Target, a DUF982 domain-containing protein from Rhizobium (possibly one domain of the full protein): MQTIWKKPVTLALEGPDQWVVIQTTQAATWALVEDWPTEEGPALDRACAVCADVMSGKRNREEARQAFIDAAIEAGIPIKE

Starting design, a 72-residue minibinder: DEEDEEEEELILFIALAQANDPEAIEDFLEAWARNFARRAAGRGVPDPEVLEEYAERRFIFFERLIKRIRKA

Folding the sequences together gives this model.
């Protein structure tokens, strides 16, 4: 069963004007690991760990949303409100 | 369907990564590869080179996820 965030995150994940909408912890996990523009960073590492905790039922999915946003800021990825 | 299968695979892999059991992870990857080939054959997928590339990307995905979870 997919865990849907109350509010999606829209970010320029694949470059300028390439807006992607992320609304689930699962989609966020794939983006962080497979599609991320950077390979290292403490916010990236934390976001992966928080998303994993959410997927295993240890954390609230809204914590993953916030950690994902923090990782995007670290990577310099533009985000829409 | 395909999205449900991907979610189940990710959840199982996350449980194995959090347990930090390298033998169980290796067993999962072997079983995963066998099941992926079976599903792909039933779906009319591209030639074997494309399948091997996709499997390699999934292996890299799992290694990256483990590494980052451990660092956090």
């Amino acid at each position: 069963m997919q865990t849907i965030w109350k509010k999606p995150v829209t970010l320029a994940l694949e470059g300028p004007d390439q807006w992607v909408v992320i609304q689930t912890t699962q989609a966020a996990t794939w983006a962080l690991v497979e599609d991320w523009p950077t390979e290292e960073g403490p916010a990236l590492d934390r976001a992966c760990a928080v998303c994993a905790d959410v997927m295993s039922g240890k954390r609230n999915r809204e914590e993953a949303r916030q950690a994902f946003i923090d990782a995007a800021i670290e990577a310099g990825i533009p985000i829409k409100e | 369907d395909e999205e449900d299968e991907e979610e189940e695979e990710l959840i199982l892999f996350i449980a194995l990564a959090q347990a930090n059991d390298p033998e169980a992870i290796e067993d999962f990857l072997e079983a995963w590869a066998r099941n992926f080939a079976r599903r792909a054959a039933g779906r009319g997928v591209p030639d074997p080179e494309v399948l091997e590339e996709y499997a390699e990307r999934r292996f890299i995905f799992f290694e990256r996820l483990i590494k980052r979870i451990r660092k956090a």

The site is mostly helical. Target Gln26, Thr29, Trp30, Val33 and Glu34 form one side, and the stretch from Leu44 to Ser56 forms the other. The binder covers it with its first and third helices, which bring Leu10, Ile11, Ile14, Phe61, Leu65 and Ile69 against the target, with polar contacts around them. All structures and binding effects described here come from computation, and none has been measured. Substitutions always refer to the binder, and each variant is built on and compared with the current lead, initially the starting design.

Asn20Gly removes the side chain of a loop residue that has no stable contact with the target. The change is computed to be about neutral, and the starting design remains the lead. Glycine makes no contact either, so the interface probably has little use for this side chain.

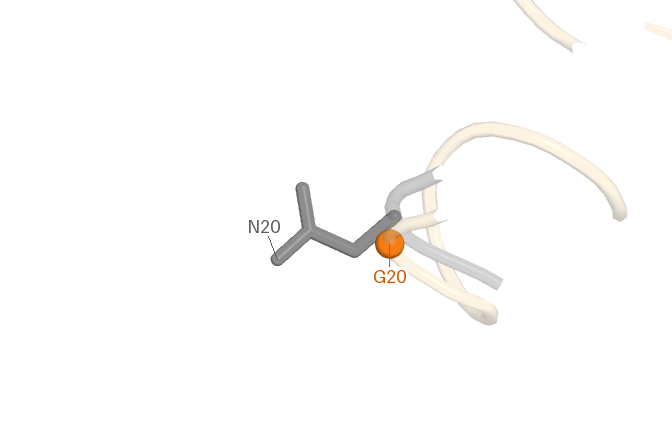
Asn20Gly, with no target residue near enough to draw; close-ups show old side chains in gray, new ones in orange and target residues in blue. These views use one predicted model apiece and draw its polar contacts as dashes; the text follows the consensus of the predictions, so the two can differ.

Tyr54Gln/Arg58His/Lys71Arg alters the third helix, where Tyr54 has no steady partner, Arg58 rests on target Trp30, and Lys71 forms a salt bridge with target Asp45. The variant outperforms in silico and becomes the current lead. Gln54 stays clear of the target, His58 keeps the Trp30 contact, and Arg71 only grazes target Glu39, Glu40 and Asp45. Target Glu34 trades its salt bridge with binder Arg57 for one with Arg64 and gains a backbone hydrogen bond with Phe61. That rearrangement may help, but no single substitution can be credited.

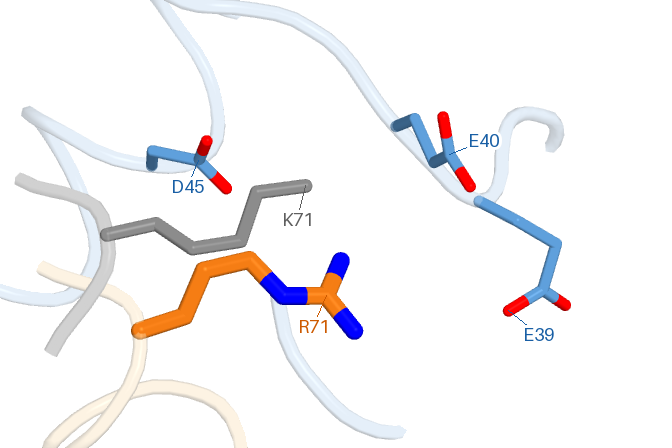
Lys71Arg beside target Glu39, Glu40 and Asp45.

Ile69Leu reshapes a side chain that lies against target Ala52. By the model, binding is about as likely as before, and the lead is unchanged. Leucine reaches the same alanine, although binder Ala72 loses touch with target Ala49. Either isomer seems able to cover this small nonpolar patch.

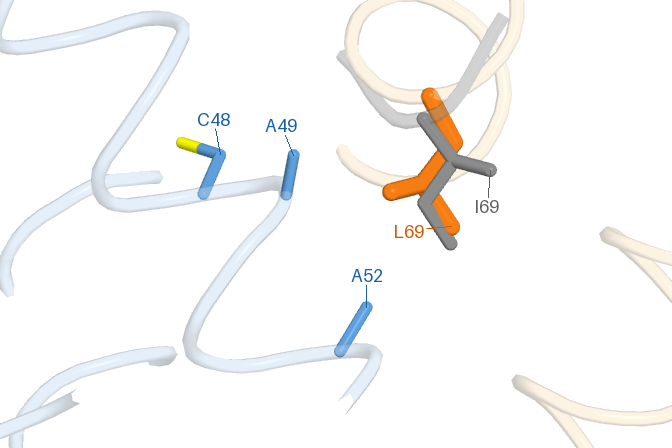
Ile69Leu with target Cys48, Ala49 and Ala52.

Glu53Arg reverses a charge on the third helix, at a position with no regular target contact. The score barely distinguishes it from the lead, and it is not kept. The arginine finds no partner, which likely explains why the charge matters so little.

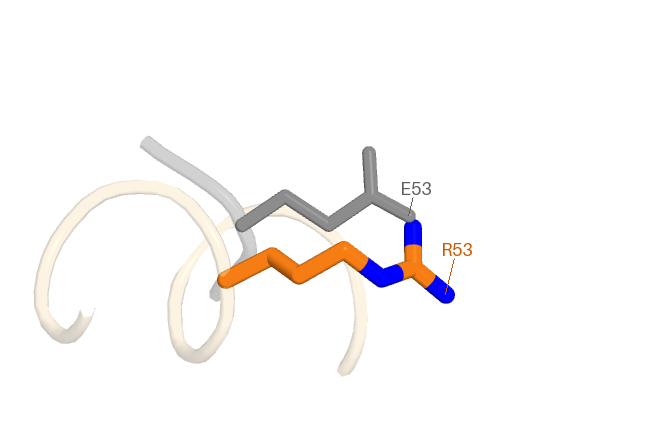
Glu53Arg, with no target residue within drawing range.

Leu10His/Phe61His/Arg71His places histidine at three sites. In the lead, Leu10 contacts target Gln26 and Met55, Phe61 lies across target Thr29, Trp30, Val33 and Glu34, and Arg71 skims the acidic patch near Asp45. The combination is predicted to destabilize the complex severely and is dropped. No reliable binding pose emerges. Putting polar rings in place of two hydrophobic side chains plausibly weakens the core of the interface, though their separate effects are unknown.

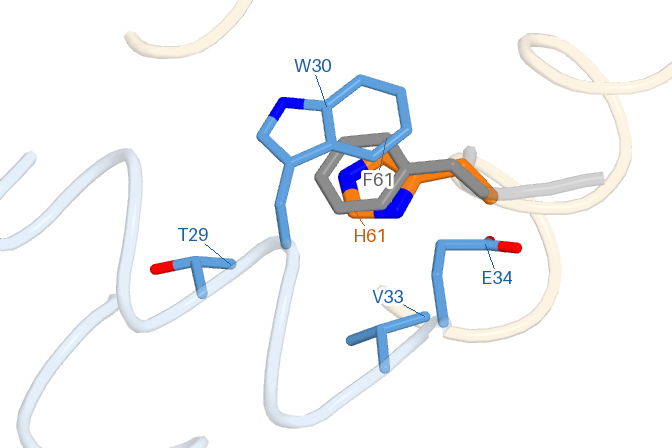
Phe61His against target Thr29, Trp30, Val33 and Glu34.

Leu10Asn/Arg64Gln/Arg71Asn introduces amides at the same Leu10 and Arg71, and at Arg64, which leans on target Val33 and pairs with Glu34. This variant is far inferior by the score and is set aside. The model cannot place it with confidence. Asparagine is probably a poor neighbor for target Met55, and glutamine cannot form the salt bridge, so either change could contribute.

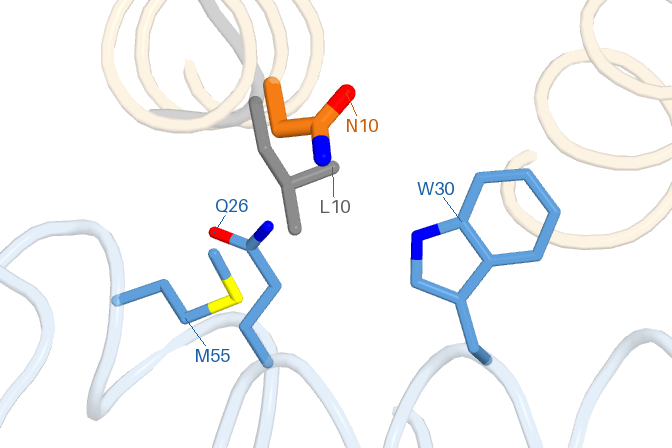
Leu10Asn with target Gln26, Trp30 and Met55.

Leu10Met/Arg64Trp/Ala72Gly again changes the residues facing target Met55 and Glu34, along with the terminal alanine that touches target Ala49. The set is computed to be strongly unfavorable, and the lead stands. Its position on the target is uncertain. Methionine preserves hydrophobic character, so suspicion falls more naturally on the bulky, uncharged tryptophan at position 64, but this is only an inference.

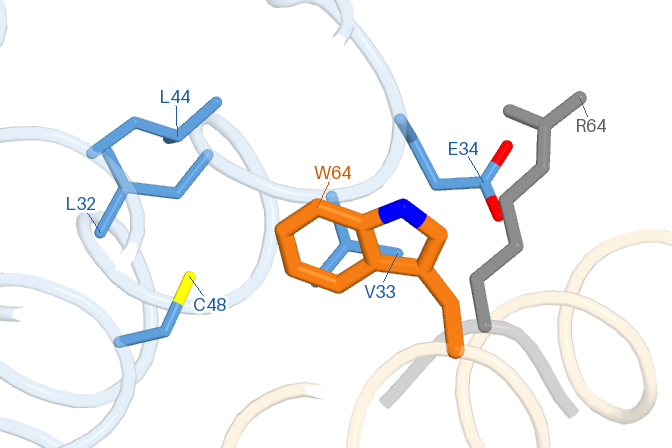
Arg64Trp among target Leu32, Val33, Glu34, Leu44 and Cys48.

Arg68Ser shortens a residue that hydrogen-bonds to the backbone of target Glu39 and lies along target Leu44 and Cys48. Predicted stability is essentially unchanged, and the lead keeps its arginine. Serine retains only the Cys48 contact. Meanwhile, binder Arg71 forms a salt bridge with target Asp45 and binder Glu7 settles against target Gln26, which may offset the loss. A well-connected residue can evidently be replaceable.

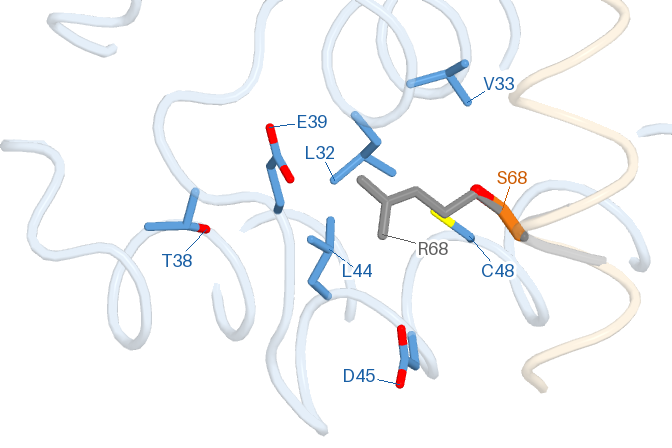
Arg68Ser with target Leu32, Val33, Glu39, Leu44, Asp45 and Cys48.

Glu7Ile/Arg57Phe/Ile69Ala replaces two charged residues at the rim and trims the isoleucine on target Ala52. Glu7 only brushes target Gln2, Thr3 and Gln26, and Arg57 does the same at target Trp30 and Asp35. By the model, the variant is much less likely to bind, and it is not retained. It has no dependable docked arrangement. Alanine may leave a gap over Ala52, and the new hydrophobic groups may suit the partly polar rim poorly.

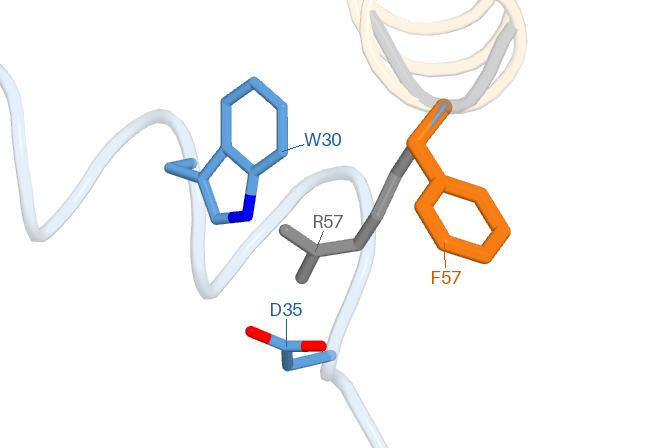
Arg57Phe near target Trp30 and Asp35, with the variant overlaid on the earlier design's pose.

His58Leu exchanges the ring that rests on target Trp30 for an aliphatic side chain. It underperforms in silico, so histidine stays. Leucine still touches Trp30, but binder Phe61 and Arg64 lose contacts with target Glu34, while Arg68 gains some with target Leu32 and Asp45. The looser hold around Glu34 may account for the decline; added hydrophobicity beside Trp30 is not enough to help.

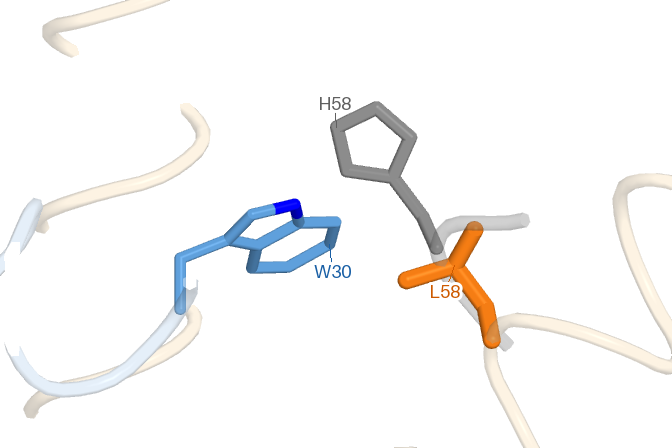
His58Leu next to target Trp30.

Phe61Tyr/Arg64Lys/Leu65Gln changes the cluster around target Val33. All three original residues touch that valine, with Phe61 also reaching target Trp30, Arg64 pairing with Glu34, and Leu65 meeting Thr29. A large destabilization of the complex is predicted, and the lead is retained. The model finds no convincing pose. A hydroxyl and an amide may be costly to bury on this largely nonpolar surface, and lysine keeps arginine's charge without its range of hydrogen bonds.

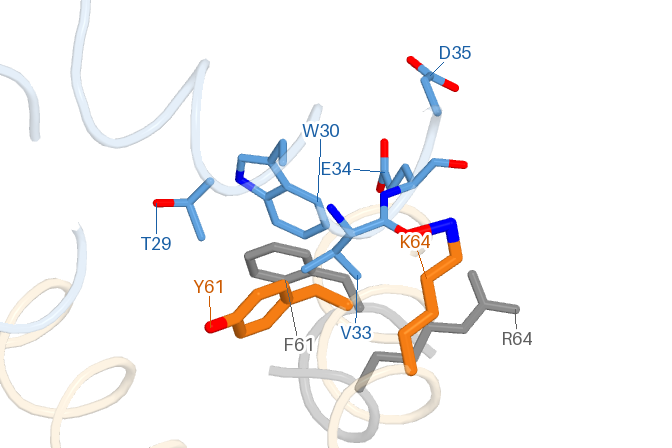
Phe61Tyr and Arg64Lys with target Thr29, Trp30, Val33, Glu34 and Asp35.

Phe61Trp enlarges the ring that spans target Thr29, Trp30, Val33 and Glu34. This single substitution is computed to be highly favorable and gives a new lead. Trp61 contacts Trp30, Val33 and Glu34, and binder Leu10 now reaches both Thr29 and Trp30. His58 leaves Trp30, and Arg64 gives up its salt bridge with Glu34. The broad indole probably fills this surface better and draws the two binder helices into a closer fit around the target tryptophan, outweighing the lost ion pair.

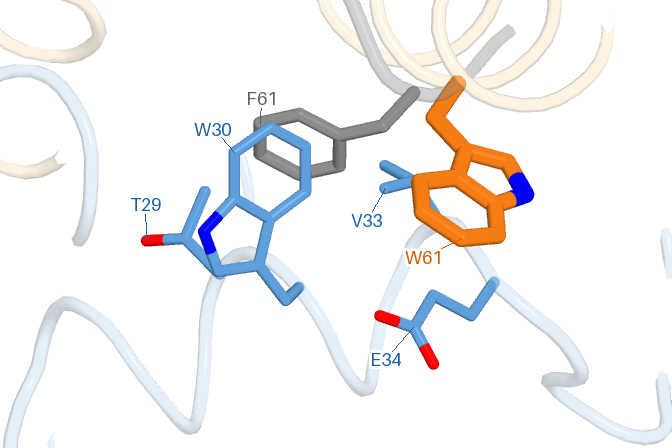
Phe61Trp over target Thr29, Trp30, Val33 and Glu34.

Asp4Glu/Ile60Arg/Trp61Phe restores the smaller ring at the Trp30 and Val33 surface. It also changes Asp4, which just reaches target Met1, and Ile60, which has no lasting contact. The result is inferior by the score and is not adopted. Glu4 remains marginal, while Arg60 forms a salt bridge with target Glu34 and Arg57 forms one with target Asp35. However, binder Leu10 and Phe62 both lose Trp30, suggesting that extra ion pairs do not make up for the packing that accompanies Trp61.

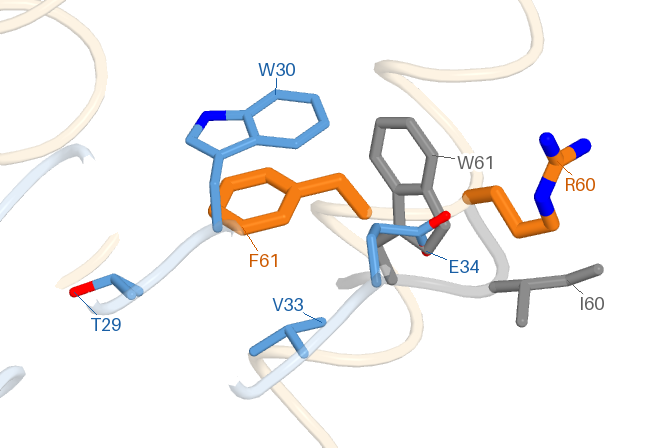
Trp61Phe and Ile60Arg with target Thr29, Trp30, Val33 and Glu34.

Leu10Met/Ala15Arg/Trp61Phe alters two residues that flank target Trp30, together with Ala15, which stands clear of the target. The model rates binding as less likely, and the lead holds. Arg15 reaches target Ser56, and Met10 keeps target Gln26, Thr29 and Met55 but misses Trp30. Binder Phe62 loses Trp30 too, and Arg64 exchanges its hydrogen bonds to the target backbone for the Glu34 salt bridge. The smaller ring at 61 is again a likely cause, although it is not isolated here.

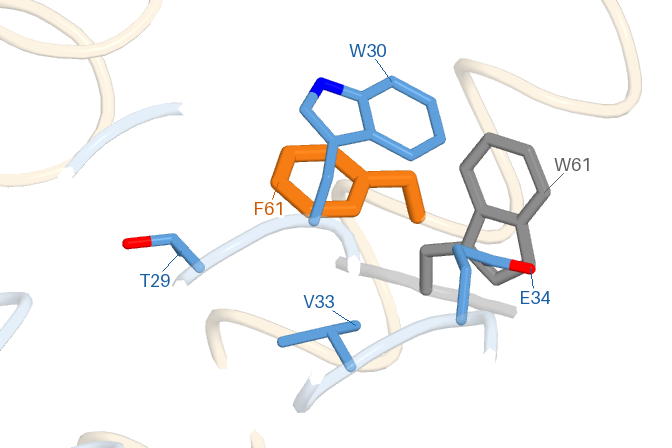
Trp61Phe facing target Thr29, Trp30, Val33 and Glu34.

Glu7Trp/Arg64Asn/Ile69Glu acts across the site. Glu7 lies against target Gln2 and Gln26, Arg64 hydrogen-bonds to the backbone of target Val33 and Glu34, and Ile69 covers target Cys48 and Ala52. The variant underperforms by a wide margin in silico and is discarded. No trustworthy complex is obtained. Asparagine may be too short for those backbone bonds, glutamate puts a charge on a nonpolar patch, and tryptophan may crowd the rim.

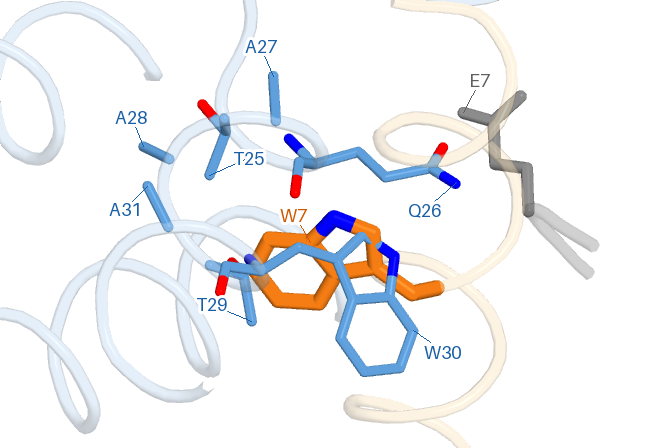
Glu7Trp beside target residues Thr25 through Ala31, with the variant superimposed on the earlier design's pose.

Ala15Arg/Ala24Gly/Arg57Glu changes one residue in each helix, none of them in steady contact with the target. Together they are predicted to stabilize the complex, and all three pass into the new lead. Arg15 lightly touches target Ser56, while Gly24 and Glu57 have no partners. Binder Glu7 gains contact with target Met1, including a hydrogen bond to its backbone. These modest changes do not clearly explain the gain or show which substitution supplies it.

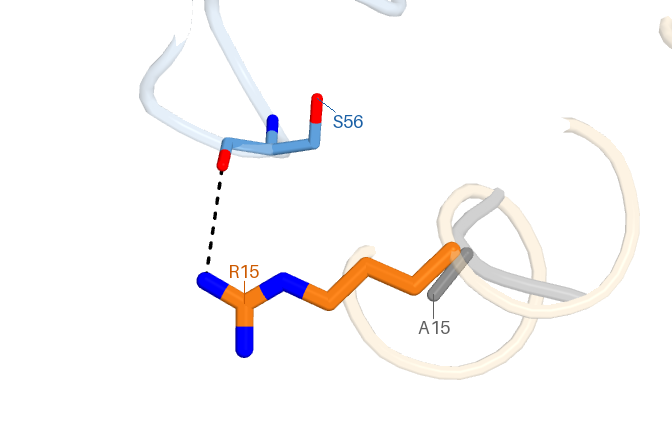
Ala15Arg near target Ser56.

Leu10Met/Trp61Phe/Ile69Leu makes three conservative exchanges, at the two residues flanking target Trp30 and at the one on target Ala52. The combination is computed to be very unfavorable and is not carried forward. Leu69 keeps Ala52, and Phe61 still spans Thr29, Trp30, Val33 and Glu34, but neither Met10 nor binder Phe62 reaches Trp30. Arg64 also loses its bond to the Glu34 backbone, forming the salt bridge instead. Small packing losses may add up, though the contacts do not fully explain so large a drop.

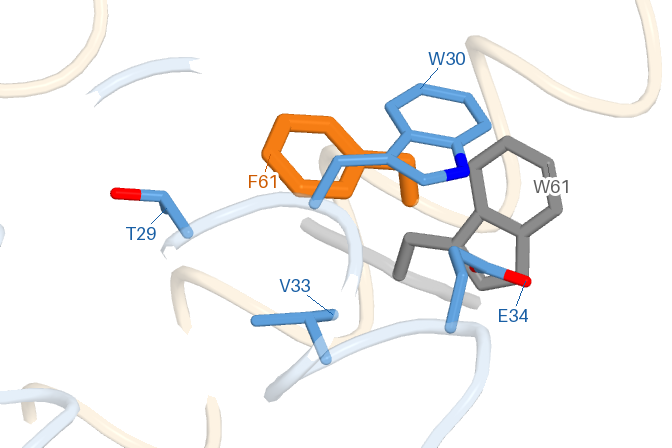
Trp61Phe alongside target Thr29, Trp30, Val33 and Glu34.

Glu3Arg/Asn35Arg/Ile60Arg adds positive charge at three binder positions that have no persistent target contact. The variant is less likely to bind, by the model, and the lead remains in place. None of the arginines finds a steady partner, and binder Glu7 loses its hold on target Met1. That loss may matter, but charge added away from the interface shows no benefit here.

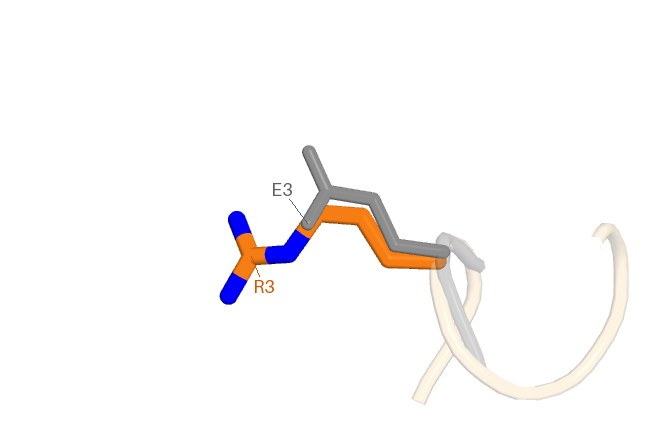
Glu3Arg, with no target residue close enough to show.

Trp61Phe, made alone, shrinks the ring lying on target Trp30, Val33 and Glu34. It is predicted to destabilize the complex, so tryptophan is kept. Phenylalanine touches the same residues plus Thr29, and binder His58 returns to Trp30, but Leu10 and Phe62 both lose that contact. This isolates the preference for tryptophan and suggests that its value lies partly in how its neighbors pack.

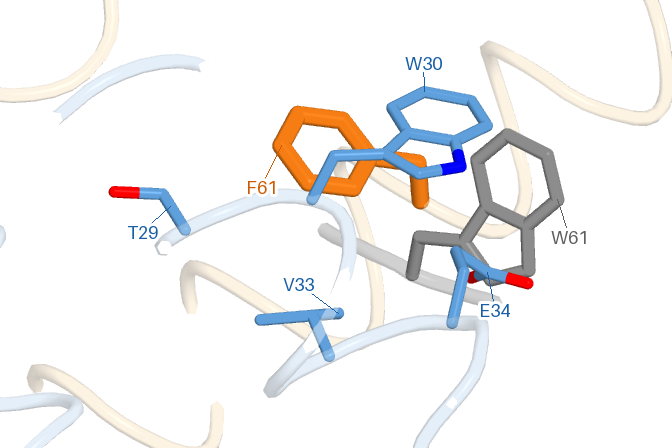
Trp61Phe with target Thr29, Trp30, Val33 and Glu34.

The best design overall carries Ala15Arg/Ala24Gly/Tyr54Gln/Arg57Glu/Arg58His/Phe61Trp/Lys71Arg. It is far superior to the starting design by the score, and its interface is modelled with confidence.

Final design: DEEDEEEEELILFIRLAQANDPEGIEDFLEAWARNFARRAAGRGVPDPEVLEEQAEEHFIWFERLIKRIRRA

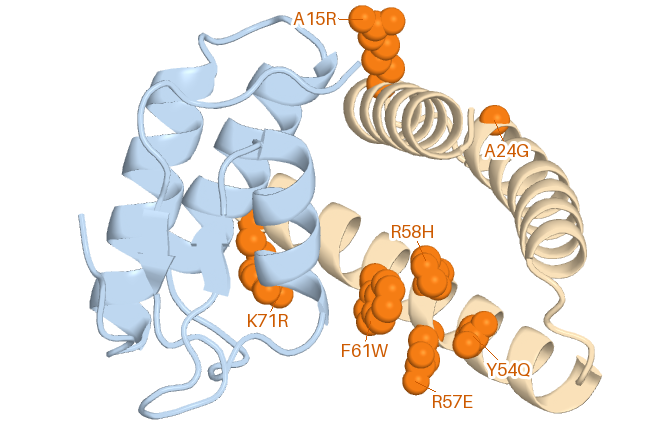
The whole final complex, with the target in pale blue, the binder in pale orange and the side chains that differ from the start as orange spheres.

The predictions favor a binder that closely surrounds target Trp30 and Val33. The firmest preference is for tryptophan at binder position 61, supported by Leu10, Phe62 and Leu65. On the other side of the site, Ile11 and Ile14 cover target Met55, and an isoleucine or leucine at 69 covers Ala52. Arginine at 64 is worth keeping for its hydrogen bonds to the backbone of target Val33 and Glu34. Every variant that replaces Leu10 or Arg64 fares worse, although neither is ever changed alone.

Polar residues complete the modelled rim, with Glu7 at the target's N-terminus, Gln18 at target Asp53 and Ser56, and Arg71 at target Asp45. Position 68 tolerates serine where tested, while position 58 does better with histidine than leucine. The results argue against polar or much smaller side chains in the hydrophobic core, against scattering arginines over the surface, and against giving up packing around Trp30 in exchange for salt bridges.